The target is a bacterial WxcM-like protein.

Target sequence: MKSNLIEIKEYKEAGYKPVIDYGDWRVAVLNYCDELLPENIDKMQKHNKTDEVFVLLSGNCQLFLAEGEEKIEDIYVQDMEPFKMYNVKRSVWHTHTLSEDAMVLIIENKDTSLENSPEKELSEKQQQKIVELTKK

Starting binder sequence: GELTPEERNETFERLRKEVRKAQEELAAMRKAAKAYAEKIAAQGGPEAKEEAKEYMREMEKVFKGIKNPIDGMKIWVYKNYSDDPNTRPRP

In silico complex, binder last:
Amino acid sequence: MKSNLIEIKEYKEAGYKPVIDYGDWRVAVLNYCDELLPENIDKMQKHNKTDEVFVLLSGNCQLFLAEGEEKIEDIYVQDMEPFKMYNVKRSVWHTHTLSEDAMVLIIENKDTSLENSPEKELSEKQQQKIVELTKK
Amino acid sequence: GELTPEERNETFERLRKEVRKAQEELAAMRKAAKAYAEKIAAQGGPEAKEEAKEYMREMEKVFKGIKNPIDGMKIWVYKNYSDDPNTRPRP
């Protein structure tokens, strides 16, 4: 197949990787890594310039979302169902846990950087809250 | 000398994998500590349970001392070797 007609990409290694950029849009893949075990979640992040759409392609994924602007406040869990689109809103604190066989498709505006995507450490109580929420 | 774009990307991917290996080793250390704390608590009674909690409190301080440099290294790798101006380590 000619490369000027179709671009074909995949990512099967651990973690997050952008794979296709078009215009202002980015398509990425998030796969399991040990960093995403519930006991290893000690930070949340947000993206001040884009929403982030998550779609579960295989395995299991839990999205953790929090209220608050500067501080991380109440934390909620959303279990993902396969093939549903979960749009995490701009500037919402979030993180996620993945099963070992999980693969997640991500779609977002590519205007994301360290400067506009801050991270914040979770308190000990907040980390324990995430572990409790993963157990349902 | 300066790296070609391909050499730079290969270095980025290699260093990302080294950070991931360090994170996996820390996760294994934490898992082992939790297993040991469970053995302490299994002796029974409030003193054994308190001893297990104190052990984990101290071990989590050690683990944070290891994790913080690893997190800093991940950010450093992304800043210095990613050729994507919109790069970040976490979705």
């Amino acid at each position: 197949m000619k490369s000027n007609l179709i671009e074909i990409k995949e990512y099967k290694e651990a973690g997050y990787k952008p794979v296709i950029d078009y215009g202002d849009w980015r398509v990425a893949v998030l796969n399991y890594c040990d960093e995403l075990l519930p006991e290893n979640i000690d930070k949340m992040q947000k993206h001040n310039k884009t929403d982030e759409v998550f779609v579960l392609l295989s395995g299991n994924c839990q999205l953790f979302l929090a209220e608050g602007e500067e501080k991380i406040e109440d934390i909620y869990v959303q279990d993902m169902e396969p093939f549903k689109m979960y749009n995490v809103k701009r500037s919402v604190w979030h993180t996620h846990t993945l099963s070992e066989d999980a693969m997640v498709l991500i779609i977002e505006n590519k205007d994301t950087s360290l400067e506009n995507s801050p991270e914040k450490e979770l308190s000990e109580k907040q980390q324990q809250k995430i572990v409790e929420l993963t157990k349902k | 000398g300066e790296l070609t774009p391909e050499e730079r990307n290969e270095t980025f991917e290699r260093l990302r994998k080294e950070v991931r290996k360090a994170q996996e080793e820390l996760a294994a250390m934490r898992k082992a500590a939790k297993a040991y704390a469970e053995k302490i608590a299994a002796q029974g009674g409030p003193e054994a349970k308190e001893e297990a909690k104190e052990y984990m409190r101290e071990m989590e301080k050690v683990f944070k001392g290891i994790k913080n440099p690893i997190d800093g290294m991940k950010i450093w790798v992304y800043k210095n070797y990613s050729d994507d101006p919109n790069t970040r380590p976490r979705p």

All structures are computer models, and the effects on binding are predicted from them, not measured.

What does the binder mutation R20M do in the first helix? Predicted affinity stays about the same. Methionine rests against target A14 just as arginine does, which suggests that this contact needs no positive charge. The starting binder remains the best design so far.

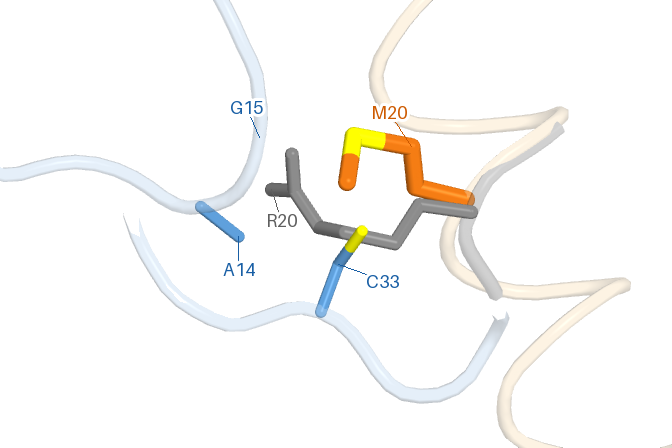
R20M near target A14, G15 and C33, with the old side chain in gray, the new one in orange and target residues in blue. These views use one predicted model apiece and draw its polar contacts as dashes; only those that persist from model to model count as bonds in the text.

How does K67Q/R90K, in the second helix and the C-terminal loop, compare? The modelled interaction gets weaker. Before the change, binder K67 forms a salt bridge with target D42, and binder R90 pairs with target E35 and E119. The variant cannot be placed reliably, so disruption of those pairs is only a possible cause.

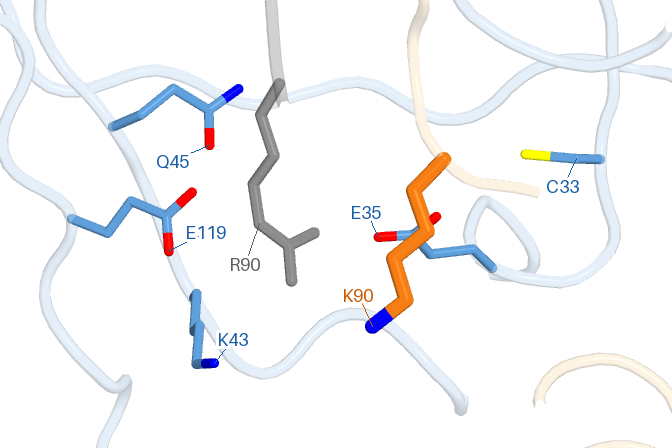
R90K laid onto the earlier pose, near target E35, Q45 and E119.

Does K74R in the second helix make a difference? The calculation shows no real preference. Either side chain offers a positive charge to target E35, and the salt bridge survives the exchange. The mutation is not kept.

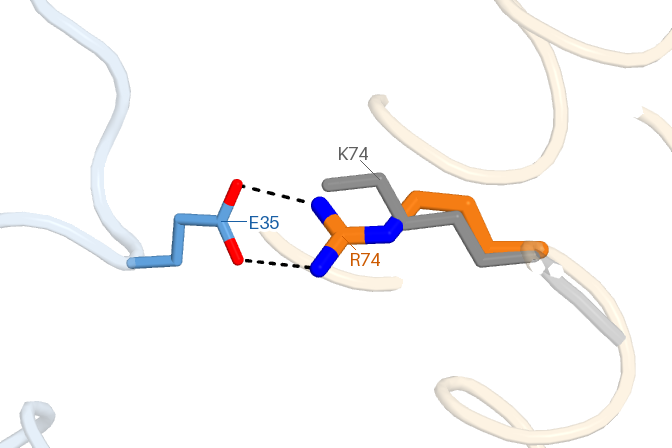
K74R beside target E35.

What comes of Q23N/D84E? This pair is predicted to destabilize the complex. In the starting binder, Q23 lies against target E35 and the loop residue D84 pairs with target R26. Both mutations keep the functional group but alter its reach, which may spoil the fit, though the new contacts are uncertain.

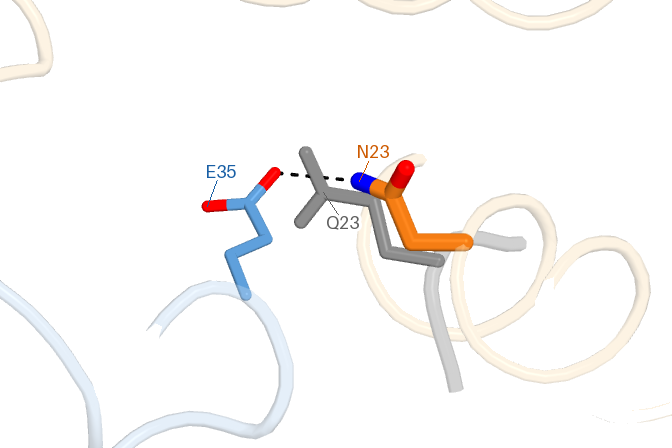
Q23N beside target E35.

How does the binder respond to K64N/R88K? Predicted affinity decreases. Binder K64 only grazes target E121, whereas binder R88 hydrogen-bonds to target H47 and T112 and forms salt bridges with target E52 and E108. The variant has no dependable pose, and the trial cannot separate the two mutations.

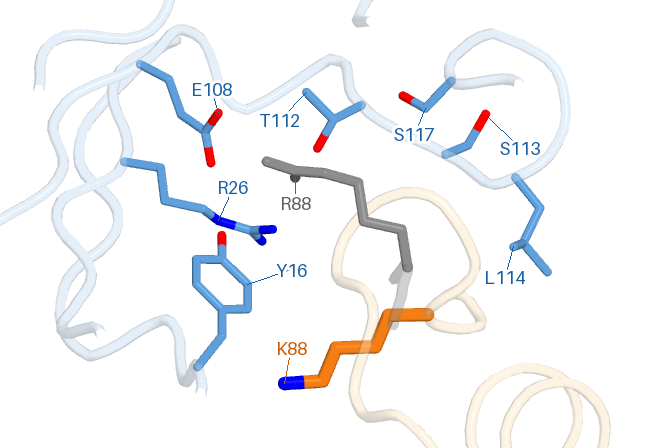
R88K laid onto the earlier pose, near target R26, E108 and T112.

What if the binder's last residue changes, as in P91M? The variant is expected to be a weaker binder. Proline nestles among target Y16, L30, H96 and I106, while its backbone hydrogen-bonds to target H47 and H94. Its compact ring may suit that space better than a long, flexible methionine, whose position is unresolved.

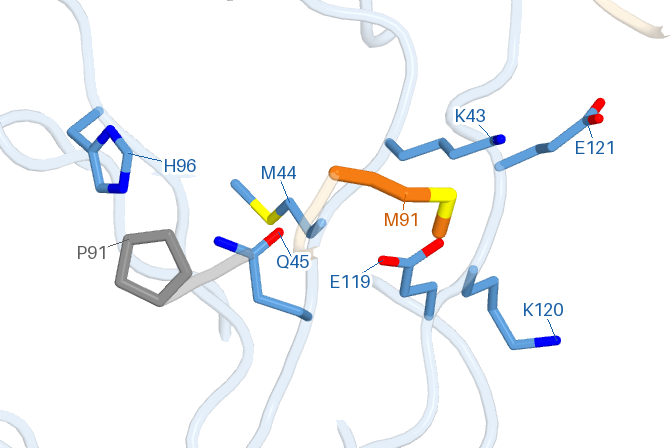
P91M laid onto the earlier pose, near target Q45, H96 and E119.

Where does K79Q/P91I lead? It is disfavored by the calculation. It replaces both the terminal proline and a second-helix lysine that leans on target L114. Isoleucine is hydrophobic but lacks proline's backbone constraint, a plausible cost that remains a guess with two mutations and no trustworthy structure.

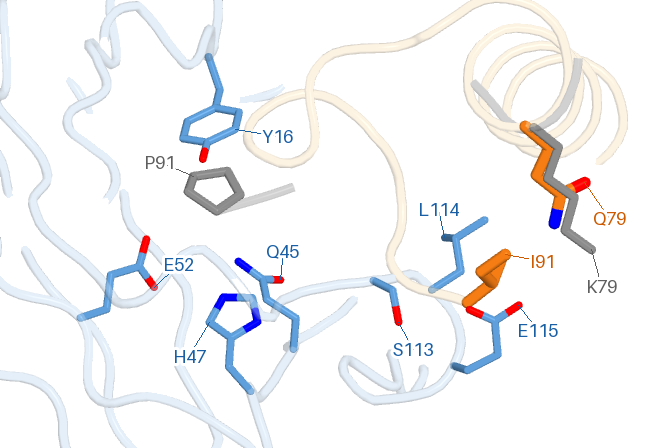
K79Q/P91I laid onto the earlier pose, near target Y16, H47 and L114.

And what of R90H/P91N, at the last two positions? The modelled interaction weakens. Histidine is shorter than arginine and mostly neutral, so it is probably a poorer partner for target E35 and E119, while asparagine puts a polar group where proline meets hydrophobic residues. The model does not settle how this variant sits.

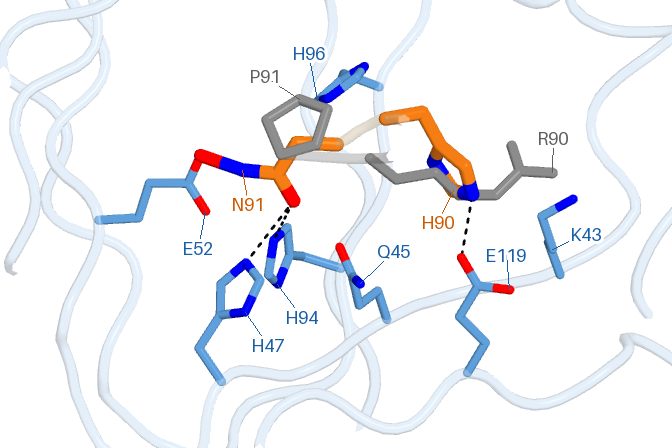
R90H/P91N near target Q45, H47, H96 and E119.

What happens with R16L/R88K? Predicted affinity increases. Binder R16 only brushes target Y11 and Y16, and leucine makes no consistent contact. At binder position 88, lysine leaves arginine's partners to hydrogen-bond with target Q45, pair with target E119 and lie along target L114 and S117. R88K also appeared in a disfavored pair, so neither mutation can take the credit alone. Both are carried forward in the best design so far.

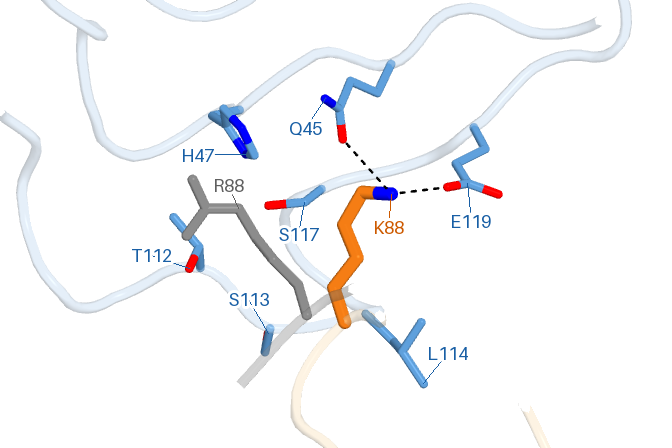
R88K near target Q45, L114, S117 and E119.

What does reversing a charge in the second helix with E60K do? The modelled interaction gets much stronger. Glutamate has no steady partner, and lysine comes only into light contact with target E39 and Q127. Elsewhere, binder R30 gains a salt bridge with target D34, while binder Q23 lets go of target E35. These contacts hardly explain so large an effect, but a positive charge may better complement this acidic surface. E60K is kept.

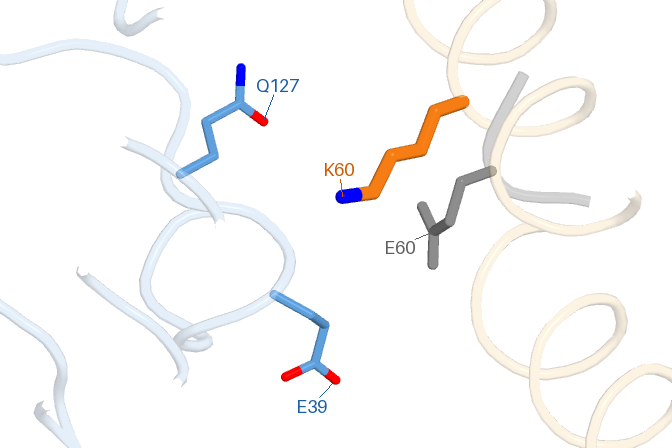
E60K near target E39 and Q127.

How does K88R/P91A fare on this new background? It is predicted to destabilize the complex. Arginine returns to target H47, T112, E52 and E108, giving up lysine's contacts with target Q45, S117 and E119. Alanine touches target Y16 and L30 but loses the backbone hydrogen bond that proline now makes with target Y16. The regained salt bridges apparently do not offset the other changes.

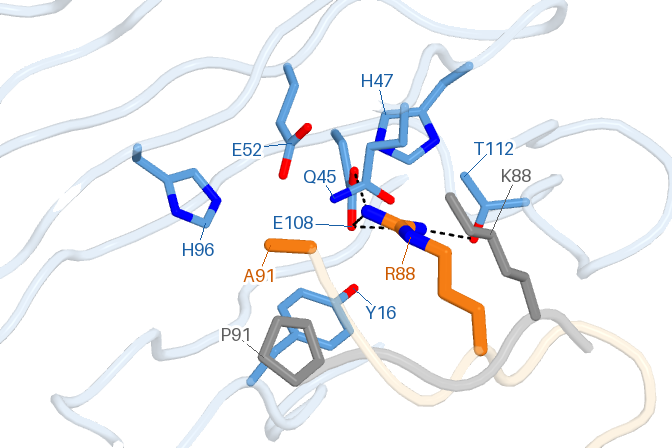
K88R/P91A near target Y16, H47, E52 and E108.

Does K67R alter the picture? Predicted affinity is essentially unchanged. Lysine rests against target E35, whereas arginine forms salt bridges with target E35 and D42. Both sit near the positive target K43, and contacts lost by binder R20 and R90 may cancel any benefit. Lysine stays.

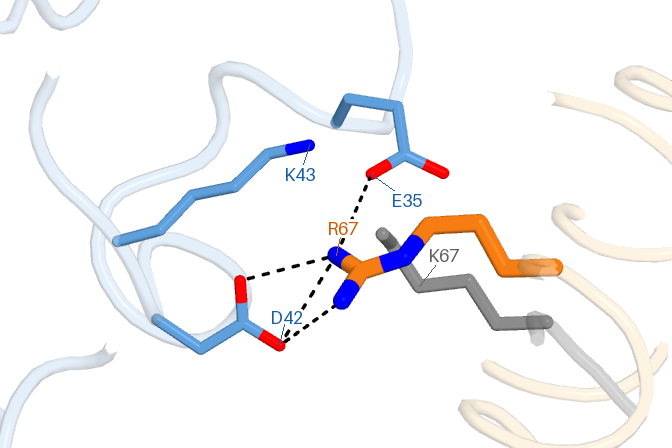
K67R near target E35, D42 and K43.

What is the effect of R20D/K60R? The result is expected to be a much weaker binder. Binder R20 lies against target A14 and hydrogen-bonds to its backbone, while binder K60 makes only glancing contacts. Since methionine was tolerated at position 20, a short, negative side chain near target E13 is a reasonable suspect. However, no reliable pose emerges, and K60R may contribute.

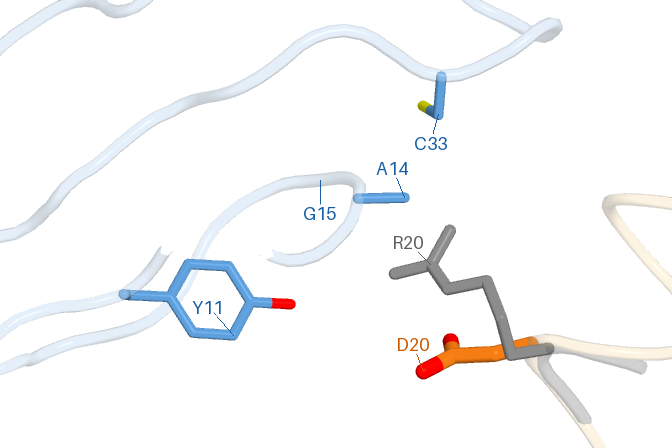
R20D laid onto the earlier pose, near target Y11, A14 and G15.

What follows from the charge reversal R90E? Predicted affinity drops. In the best design so far, binder R90 hydrogen-bonds to target Y16 and pairs with target E52 and E108. Glutamate still touches the tyrosine but loses the hydrogen bond and the salt bridges, as would be expected if this acidic site prefers a positive partner.

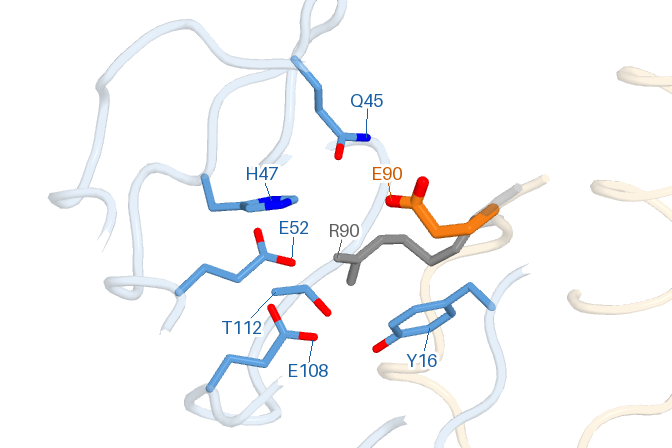
R90E near target Y16, E52 and E108.

How does A27S/R90F turn out? The calculation strongly disfavors it. Serine keeps alanine's contact with target D34 and adds a hydrogen bond. Phenylalanine loses arginine's contacts with target Y16, E52 and E108 and merely skims target E119, and the binder shifts on the target. The missing charge is a likely cause, although this trial does not isolate it.

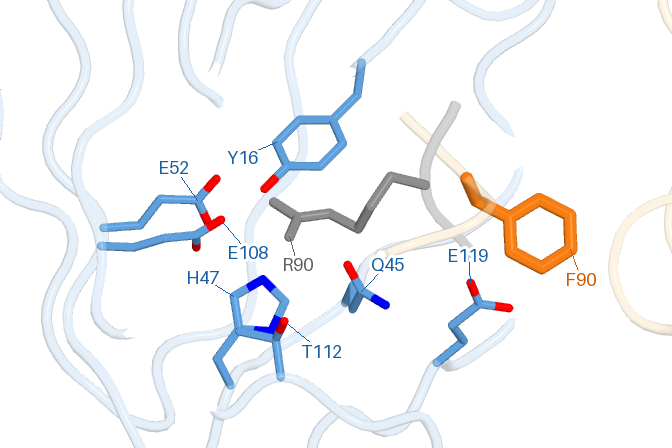
R90F near target Y16, E52, E108 and E119.

What does K88D, another charge reversal in the loop, bring? It is predicted to stabilize the complex. Aspartate keeps the backbone hydrogen bond with target T112 and the packing against target S113 and L114, but gives up lysine's links to target Q45, S117 and E119. Binder R90 now pairs with target E119 instead, and binder R20 and K67 gain salt bridges with target E13 and E35, respectively. The benefit may come from this rearrangement, since aspartate finds no new partner itself. K88D joins the best design so far.

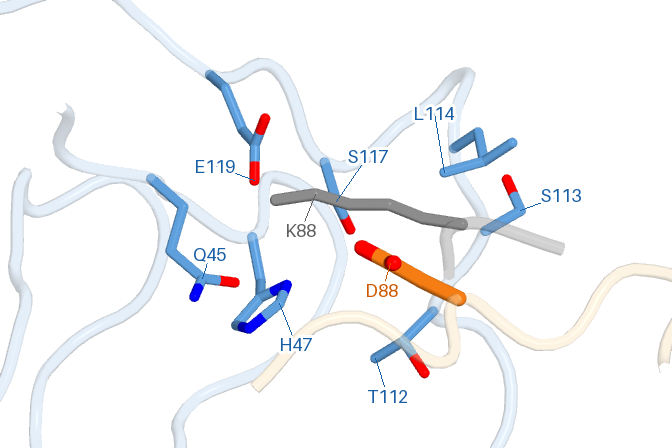
K88D near target T112, S113, L114 and E119.

What does R90F do when made alone on that design? The modelled interaction becomes far weaker. Arginine lies against target L114, hydrogen-bonds to the backbone of target S117 and pairs with target E119. Phenylalanine can make neither polar interaction and only brushes target Y16 and Q45. Here the loss traces to one mutation, suggesting that aromatic bulk cannot replace arginine's charged tip.

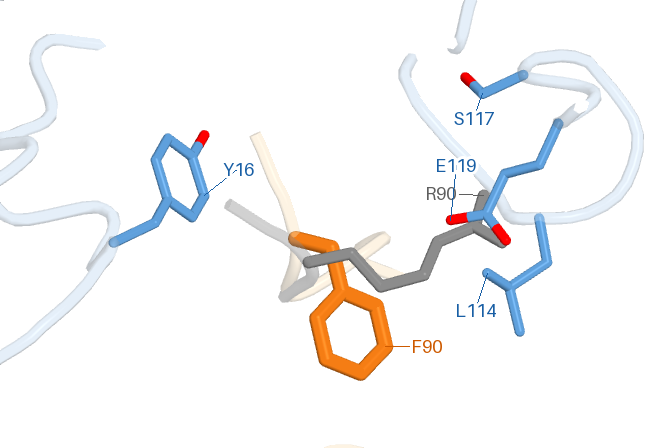
R90F near target Y16, L114, S117 and E119.

The best design overall carries R16L/E60K/R88D relative to the start and is expected to be a much stronger binder.

Final binder sequence: GELTPEERNETFERLLKEVRKAQEELAAMRKAAKAYAEKIAAQGGPEAKEEAKEYMREMKKVFKGIKNPIDGMKIWVYKNYSDDPNTDPRP

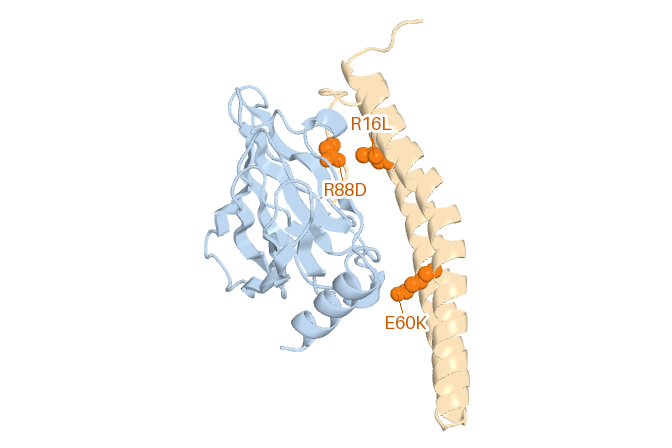
The final complex, with the target in pale blue, the binder in pale orange and the side chains that differ from the start as orange spheres.

Against this target, the predictions favor helices that present positive side chains to its acidic residues. Binder R20, R30, K34, R57, K64 and K67 pair with target E13, D34, E39, E124, E121 and E35, respectively, and lysine in place of glutamate at binder position 60 gives the largest predicted gain. The target's basic residues take acidic partners, with binder E13 meeting target K17 and binder D84 meeting target R26. Binder F12, I75 and Y78 add packing against target K17, L114 and P18.

In the binder's C-terminal loop, the calculations favor aspartate over lysine at position 88, with its backbone bonded to target T112, followed by arginine at 90 and proline at 91. They argue against replacing either of those last two residues, especially with an acidic or aromatic side chain at 90, and less certainly against aspartate at 20. Exchanging lysine for arginine at binder position 67 or 74 brings no predicted advantage.